Changing a nanobody against ribonuclease VapC

The target is ribonuclease VapC: MSRVFIDTNVPMYAAGKSHHLKEPCQRIILAIAKGELNAVTDTEVFQEILYRYLHLGERKKGFQVFDHFYRLMAGNVLAVEEEDIWKARQLAEQNARLSLRDLFHLAVMFRHNITKIVTADKDFDSVPEIQRIDPLTFS

The starting nanobody, numbered sequentially along its chain, is: DVQLVESGGGVVQPGGSLRLSCVASGYTVSSVHSGWYRQAPGKEREKVAHISRRGSTLYADSAKGRFTISRDESKNTVYLQMNSLRPEDTAAYYCRATNAERDLQYWGQGTLVTVSS

Computed backbone of the complex, before any changes:
């Protein structure tokens, strides 16, 4: 069972307000908890969670989302290494569509030969080496 | 040849204690993250305790204050000390070892814990 990278928007939608991606993302979180998905993530996902919620003044919610996702994923969180920074710099030169944070995720994925990502961010469709799994079609 | 072998399960009265052991072979326990999971009949499996490679610990809310995860590198063993046991702690308990950087993940076969009055 090949590894699947879990992007930040998955835990955020699962915990968020009513949205058409809320229930699909909750099902993904449940599948991870049951061991039905060979899921990994990276340390930058947790930085993103804190940044987003603290910046929006939603400290209590941010800590709740962080703590839940960290407990779920602990033991399966990849570090960003020095070489990932250089790779992300190179990817940024080659790909104008992905955000800076997405380039770090992509660099980590490449270093670990992870080709699948669960994300609502369609910009990953622009990367031919990567298979994006849309939360809406996750089963 | 990786193996994780759980032991220490059994039947215990409410308020009692049990210590689960997970003896590892094929890797050293300090080279991985370790965790204990449980699954009661008809319920979702849940992680109850976690110990990182460097020894930091995390617990589920249902386990905090009652369960302690630890390891003994000399015996290559991970423990779960379960105190103040309750009927809702009845489940099959599984140990797990992971190292995402090396693409390693392993499960034990489980040990049954029954807490009955």
């Amino acid at each position: 069972m090949s590894r699947v990278f879990i992007d930040t928007n998955v835990p955020m939608y699962a915990a968020g307000k009513s949205h058409h991606l809320k229930e699909p993302c909750q099902r993904i979180i449940l599948a991870i908890a049951k061991g039905e998905l060979n899921a990994v993530t990276d340390t930058e996902v947790f930085q993103e969670i804190l940044y987003r919620y603290l910046h929006l003044g939603e400290r209590k919610k941010g800590f709740q989302v962080f703590d839940h996702f960290y407990r779920l994923m602990a033991g399966n969180v990849l570090a960003v290494e020095e070489e990932d920074i250089w790779k992300a710099r190179q990817l940024a030169e080659q790909n104008a569509r992905l955000s800076l944070r997405d380039l770090f995720h992509l660099a980590v994925m490449f270093r670990h030969n992870i080709t699948k990502i669960v994300t609502a961010d369609k910009d990953f469709d622009s990367v031919p080496e990567i298979q994006r799994i849309d939360p809406l079609t996750f089963s | 040849d990786v193996q994780l072998v759980e032991s220490g399960g059994g039947v215990v009265q409410p308020g009692g204690s049990l210590r689960l052991s997970c003896v590892a072979s094929g890797y050293t326990v300090s080279s991985v993250h370790s965790g204990w999971y449980r699954q009661a009949p008809g319920k979702e499996r849940e992680k109850v305790a976690h110990i990182s490679r460097r020894g930091s610990t995390l617990y589920a809310d249902s386990a905090k204050g009652r369960f302690t995860i630890s390891r003994d590198e000399s015996k290559n063993t991970v423990y779960l000390q379960m105190n103040s046991l309750r009927p809702e702690d009845t489940a099959a308990y599984y140990c797990r070892a992971t190292n995402a950087e090396r693409d390693l993940q392993y499960w034990g076969q489980g040990t049954l814990v029954t807490v009955s009055s």

Every structure and binding outcome here is a computer prediction, not a measurement.

For the Glu101Val mutant, predicted binding strength shrinks sharply against the starting design, our first reference. Glu101, in the binder's CDR3 loop, forms a salt bridge with target Arg111 and hydrogen bonds with target His112 and the backbone of Ala79, although it also lies near the target's negative Glu81. Valine's side chain can make none of these bonds, which may explain the loss. The mutant has no reliable docking position, so its own contacts are unknown.

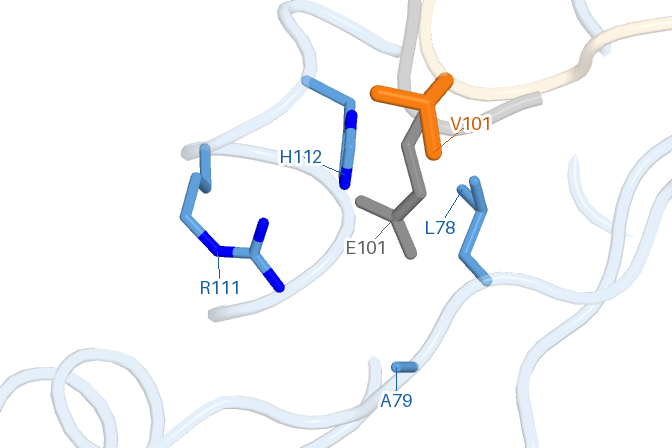
Glu101Val near target Leu78, Ala79, Arg111 and His112, with the old side chain gray, the new one orange and target residues blue. Here and below, any dashes link polar atoms that lie close in one sampled model; some don't hold up in repeat predictions, and the text doesn't count them.

In the model, Glu101Ile renders the binder far less sticky toward the target. Isoleucine offers more hydrophobic surface than valine, but it too lacks the carboxylate that engages target Arg111 and His112. Again, no dependable complex emerges.

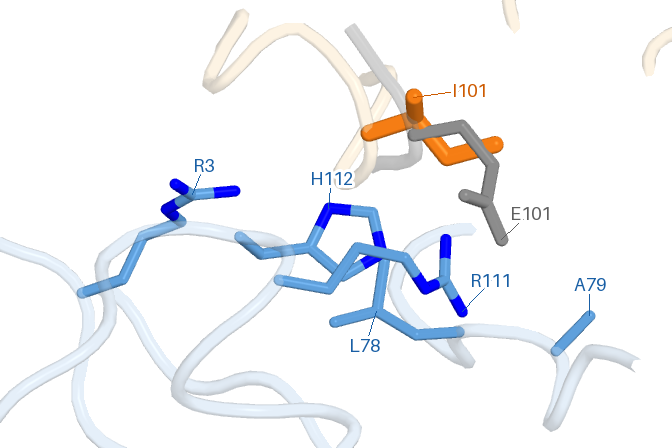
Glu101Ile with target Arg3, Leu78, Ala79, Arg111 and His112.

As I read the prediction, Leu58Phe+Asp103Glu is a large loss for binding. In the reference, Leu58 of CDR2 rests against target Tyr70, while Asp103 of CDR3 lies against target Arg3 and forms a salt bridge with it. Both changes keep the general chemistry and add size, so fit may be the problem. The mutant's placement is uncertain, however, and neither change can be blamed alone.

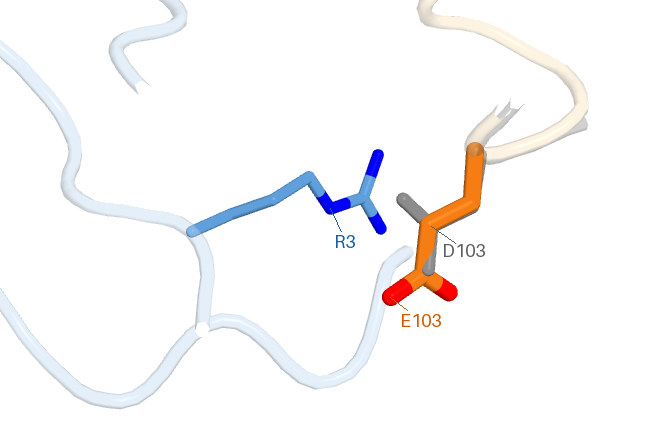
Asp103Glu beside target Arg3.

The computed effect of Thr98Pro+Asp103Glu is strongly unfavorable for binding. Thr98, in CDR3, hydrogen bonds to the backbone of target Gly75. Proline cannot donate a hydrogen bond and restricts the loop's shape, while the longer glutamate could disturb the pairing with target Arg3. Asp103Glu now appears in two large losses, but both involve another change and neither yields a trustworthy structure.

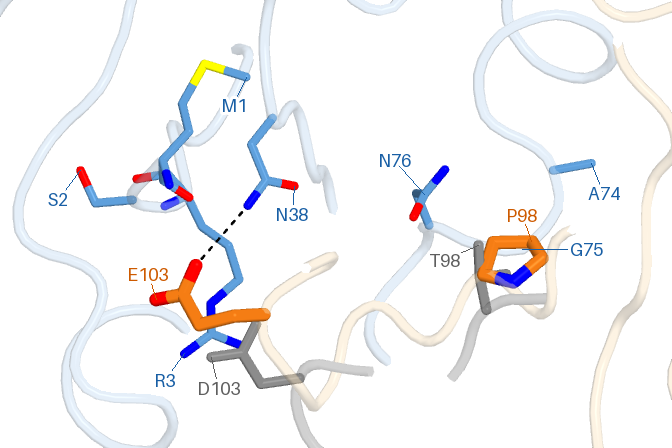
Thr98Pro+Asp103Glu among target residues including Arg3, Asn38, Gly75 and Asn76.

For the Glu101Lys mutant, the expected strength of binding falls steeply. The change puts a positive charge where a negative one pairs with target Arg111, and the binder finds no convincing placement. Any attraction to target Glu81 seems insufficient to compensate. Together, the valine, isoleucine and lysine results suggest that this site depends on glutamate's charge and hydrogen bonds.

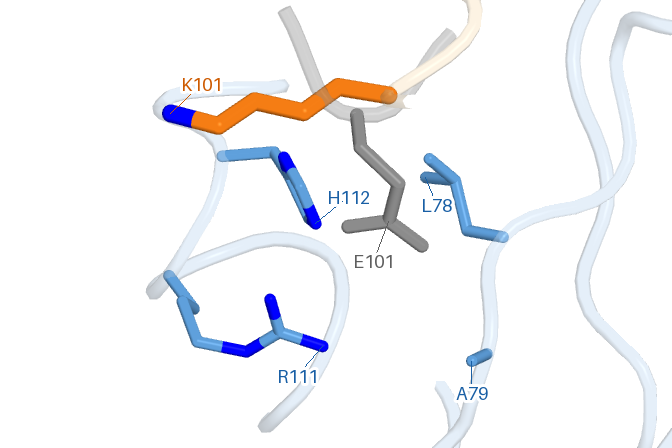
Glu101Lys laid onto the reference pose, with target Leu78, Ala79, Arg111 and His112.

His33Asn+Tyr59Lys leaves the modelled binder less sticky toward the target. Position 33, in CDR1, sits against target Gly75 with either side chain, and position 59, in CDR2, only grazes target Arg71 before and after. Binder Lys64 even loses its close approach to the similarly charged Arg71. The contacts do not explain this loss.

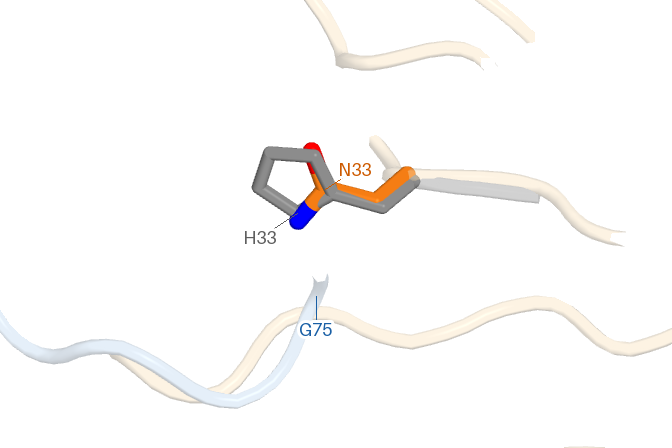
His33Asn beside target Gly75.

The way I see it, His50Asp is a predicted gain for binding. His50, in CDR2, rests on target Ala74, whereas aspartate only brushes target Arg71 and Ala74. Elsewhere, binder His33 gains contact with Ala74, and binder Glu44 loses contact with target Leu30. A negative charge near Arg71 might help, but no salt bridge forms from position 50, so the explanation is tentative. This mutant becomes the reference.

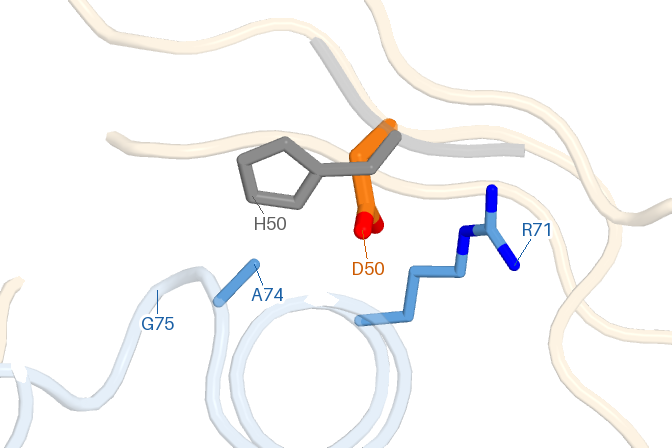
His50Asp with target Arg71, Ala74 and Gly75.

Leu58Glu has a strongly unfavorable effect on predicted binding. It replaces the hydrophobic side chain lying against target Tyr70 with a charged one, and the complex is no longer placed with confidence. Taking a carboxylate out of water is costly, which may add to the loss of leucine's fit.

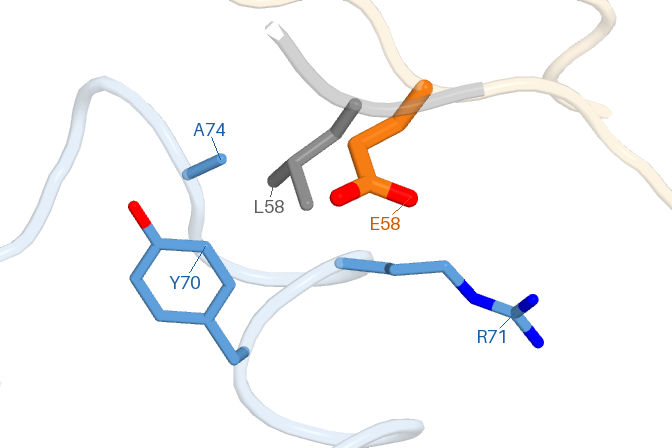
Leu58Glu with target Tyr70, Arg71 and Ala74.

For Leu58Met+Arg96Gln, computed binding strength drops greatly. Methionine is hydrophobic but lacks the branched shape that leucine presents to target Tyr70. Glutamine removes a positive charge from CDR3, where Arg96 has only glancing contact with target Asn76. With two changes and no reliable arrangement of the partners, the cause stays open.

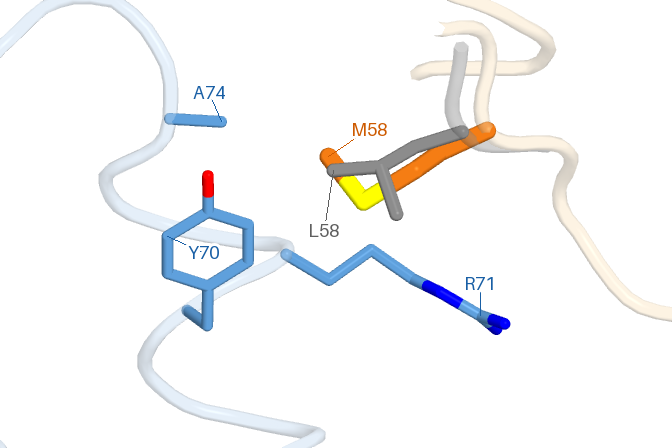
Leu58Met with target Tyr70, Arg71 and Ala74.

In the prediction, Val32Tyr+Thr98Ile renders the binder stickier toward the target. Position 32, in CDR1, has no consistent target contact in either form. Position 98 trades its hydrogen bond to the target Gly75 backbone for packing against Gly75 and Asn76. A larger hydrophobic side chain may cover this target loop better, though an indirect contribution from Tyr32 cannot be excluded. Both changes join Asp50 in the reference.

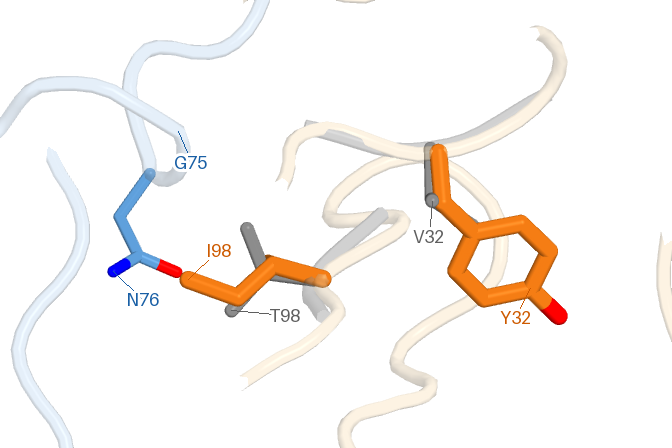
Val32Tyr+Thr98Ile with target Gly75 and Asn76.

I read Asp50Phe+Arg96Phe as a gain for modelled binding. Phe50 lies against target Ala74 and Gly75, where aspartate made little contact, and those small residues plausibly leave room for a ring. Phe96 gives up arginine's light touch on target Asn76 and has no lasting target contact. Meanwhile, binder Arg45, in the framework, gains a hydrogen bond to the backbone of target Ala33 and contact with target Lys34, while binder His33 loses its contact with Ala74. The credit cannot be divided between the changes, and both enter the reference.

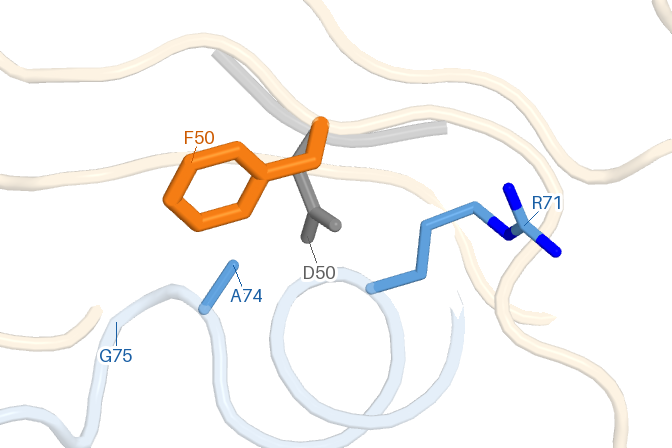
Asp50Phe with target Arg71, Ala74 and Gly75.

The expected effect of Leu58Met+Ile98Val is unfavorable for binding. Met58 reaches target Arg71 and Ala74 as well as Tyr70, and the smaller Val98 still meets target Gly75. Touching more residues, then, need not mean a better interface. Methionine's flexibility or valine's reduced bulk could be responsible, but the contacts do not settle it.

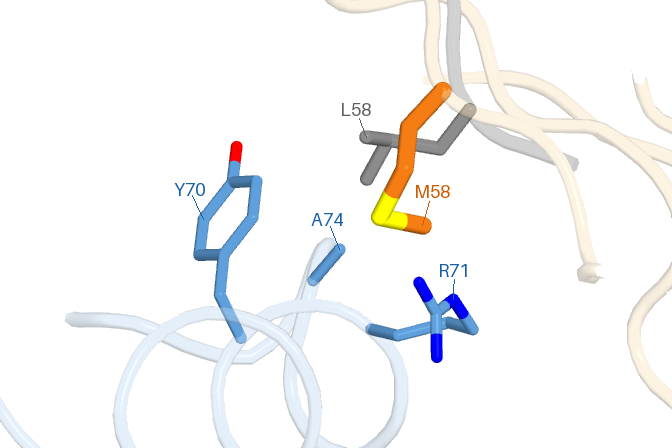
Leu58Met beside target Tyr70, Arg71 and Ala74.

For the Phe50Trp+Asp103Asn mutant, predicted binding strength shrinks markedly. Tryptophan lies against target Arg71 and Ala74 instead of Ala74 and Gly75. Asn103 still touches target Arg3, but a hydrogen bond replaces the salt bridge. In the binder's framework, Arg45 loses its hydrogen bond to target Ala33, and Lys47 loses those to the backbone of target Arg71 and Ala74, although binder Asp61 gains a salt bridge with Arg71. The bulkier ring may shift the interface, the missing charge may weaken it, or both.

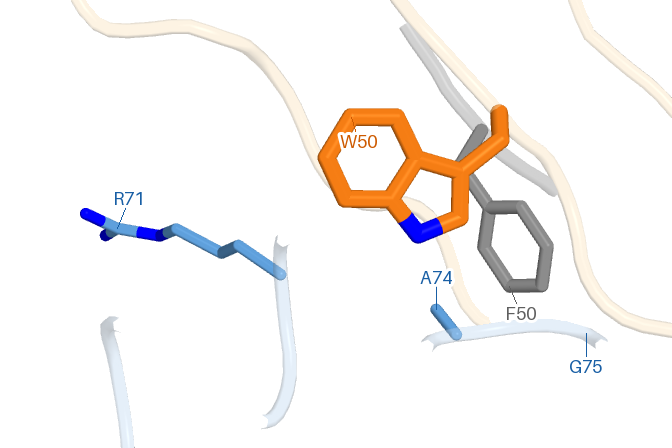
Phe50Trp with target Arg71, Ala74 and Gly75.

As modelled, Ser30Arg+Phe50His makes the binder about as sticky toward the target as before. Position 30, in CDR1, has no stable target contact either way. Histidine keeps contact with target Ala74 but not Gly75, and binder Lys47 loses its hydrogen bond to the Ala74 backbone. The smaller ring seems tolerated in this setting, which cautions against crediting phenylalanine alone for the earlier gain. The reference is unchanged.

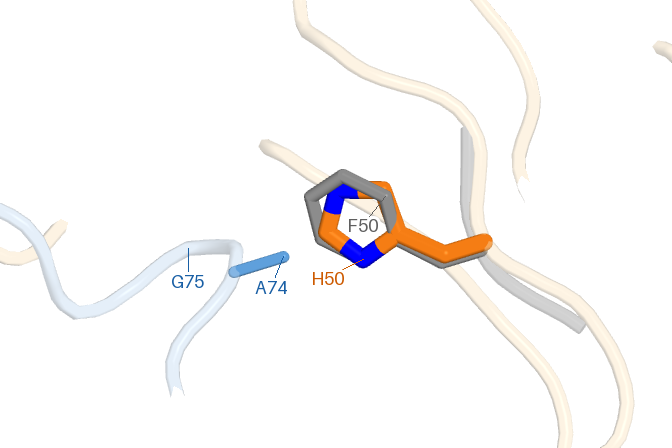
Phe50His with target Ala74 and Gly75.

To my eye, Phe50Thr+Tyr59Pro is a loss for predicted binding. Threonine scarcely reaches target Ala74, while the backbone of Pro59 gains a hydrogen bond to target Arg71. Binder Arg45 loses its contacts with target Ala33 and Lys34, and binder Lys47 loses its bond to Ala74. Reduced packing at position 50 or a backbone constrained by proline could underlie these losses.

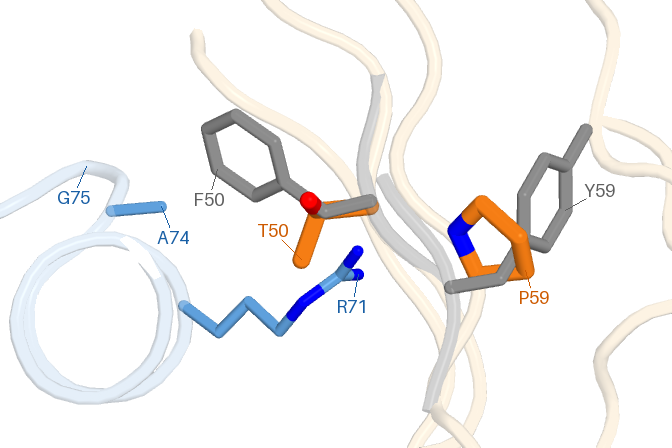
Phe50Thr+Tyr59Pro with target Arg71, Ala74 and Gly75.

The best design overall carries Val32Tyr+His50Phe+Arg96Phe+Thr98Ile. It is predicted to bind far better than the start, with moderate confidence in its interface. Its sequence is: DVQLVESGGGVVQPGGSLRLSCVASGYTVSSYHSGWYRQAPGKEREKVAFISRRGSTLYADSAKGRFTISRDESKNTVYLQMNSLRPEDTAAYYCFAINAERDLQYWGQGTLVTVSS

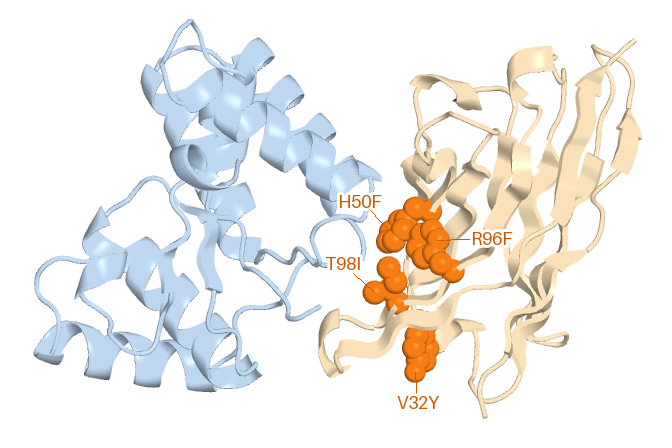
The whole final complex, with the target pale blue, the binder pale orange and the side chains that differ from the start as orange spheres.

Against VapC, the predictions favor two acidic anchors in CDR3: glutamate at 101, facing target Arg111, His112 and the Ala79 backbone, and aspartate at 103, facing target Arg3. They also favor hydrophobic cover for the target's Tyr70 to Gly75 stretch, with binder Leu58 on Tyr70, Ile98 on Gly75 and Phe50 on Ala74 and Gly75. Position 50 follows no simple rule, since aspartate improves on histidine in one setting and histidine roughly matches phenylalanine in another. The framework takes part too, with binder Arg45 and Lys47 bonding to the target backbone and Glu44 pairing with target Lys34. Binder Tyr32 and Phe96 accompany gains, but their own contributions are unknown.

The predictions argue most directly against a hydrophobic or positive side chain at binder position 101 and a negative one at 58. They also disfavor replacing Asp103, phenylalanine or methionine at 58, proline or valine at 98, tryptophan or threonine at 50, and lysine or proline at 59, although each of these warnings rests on paired changes.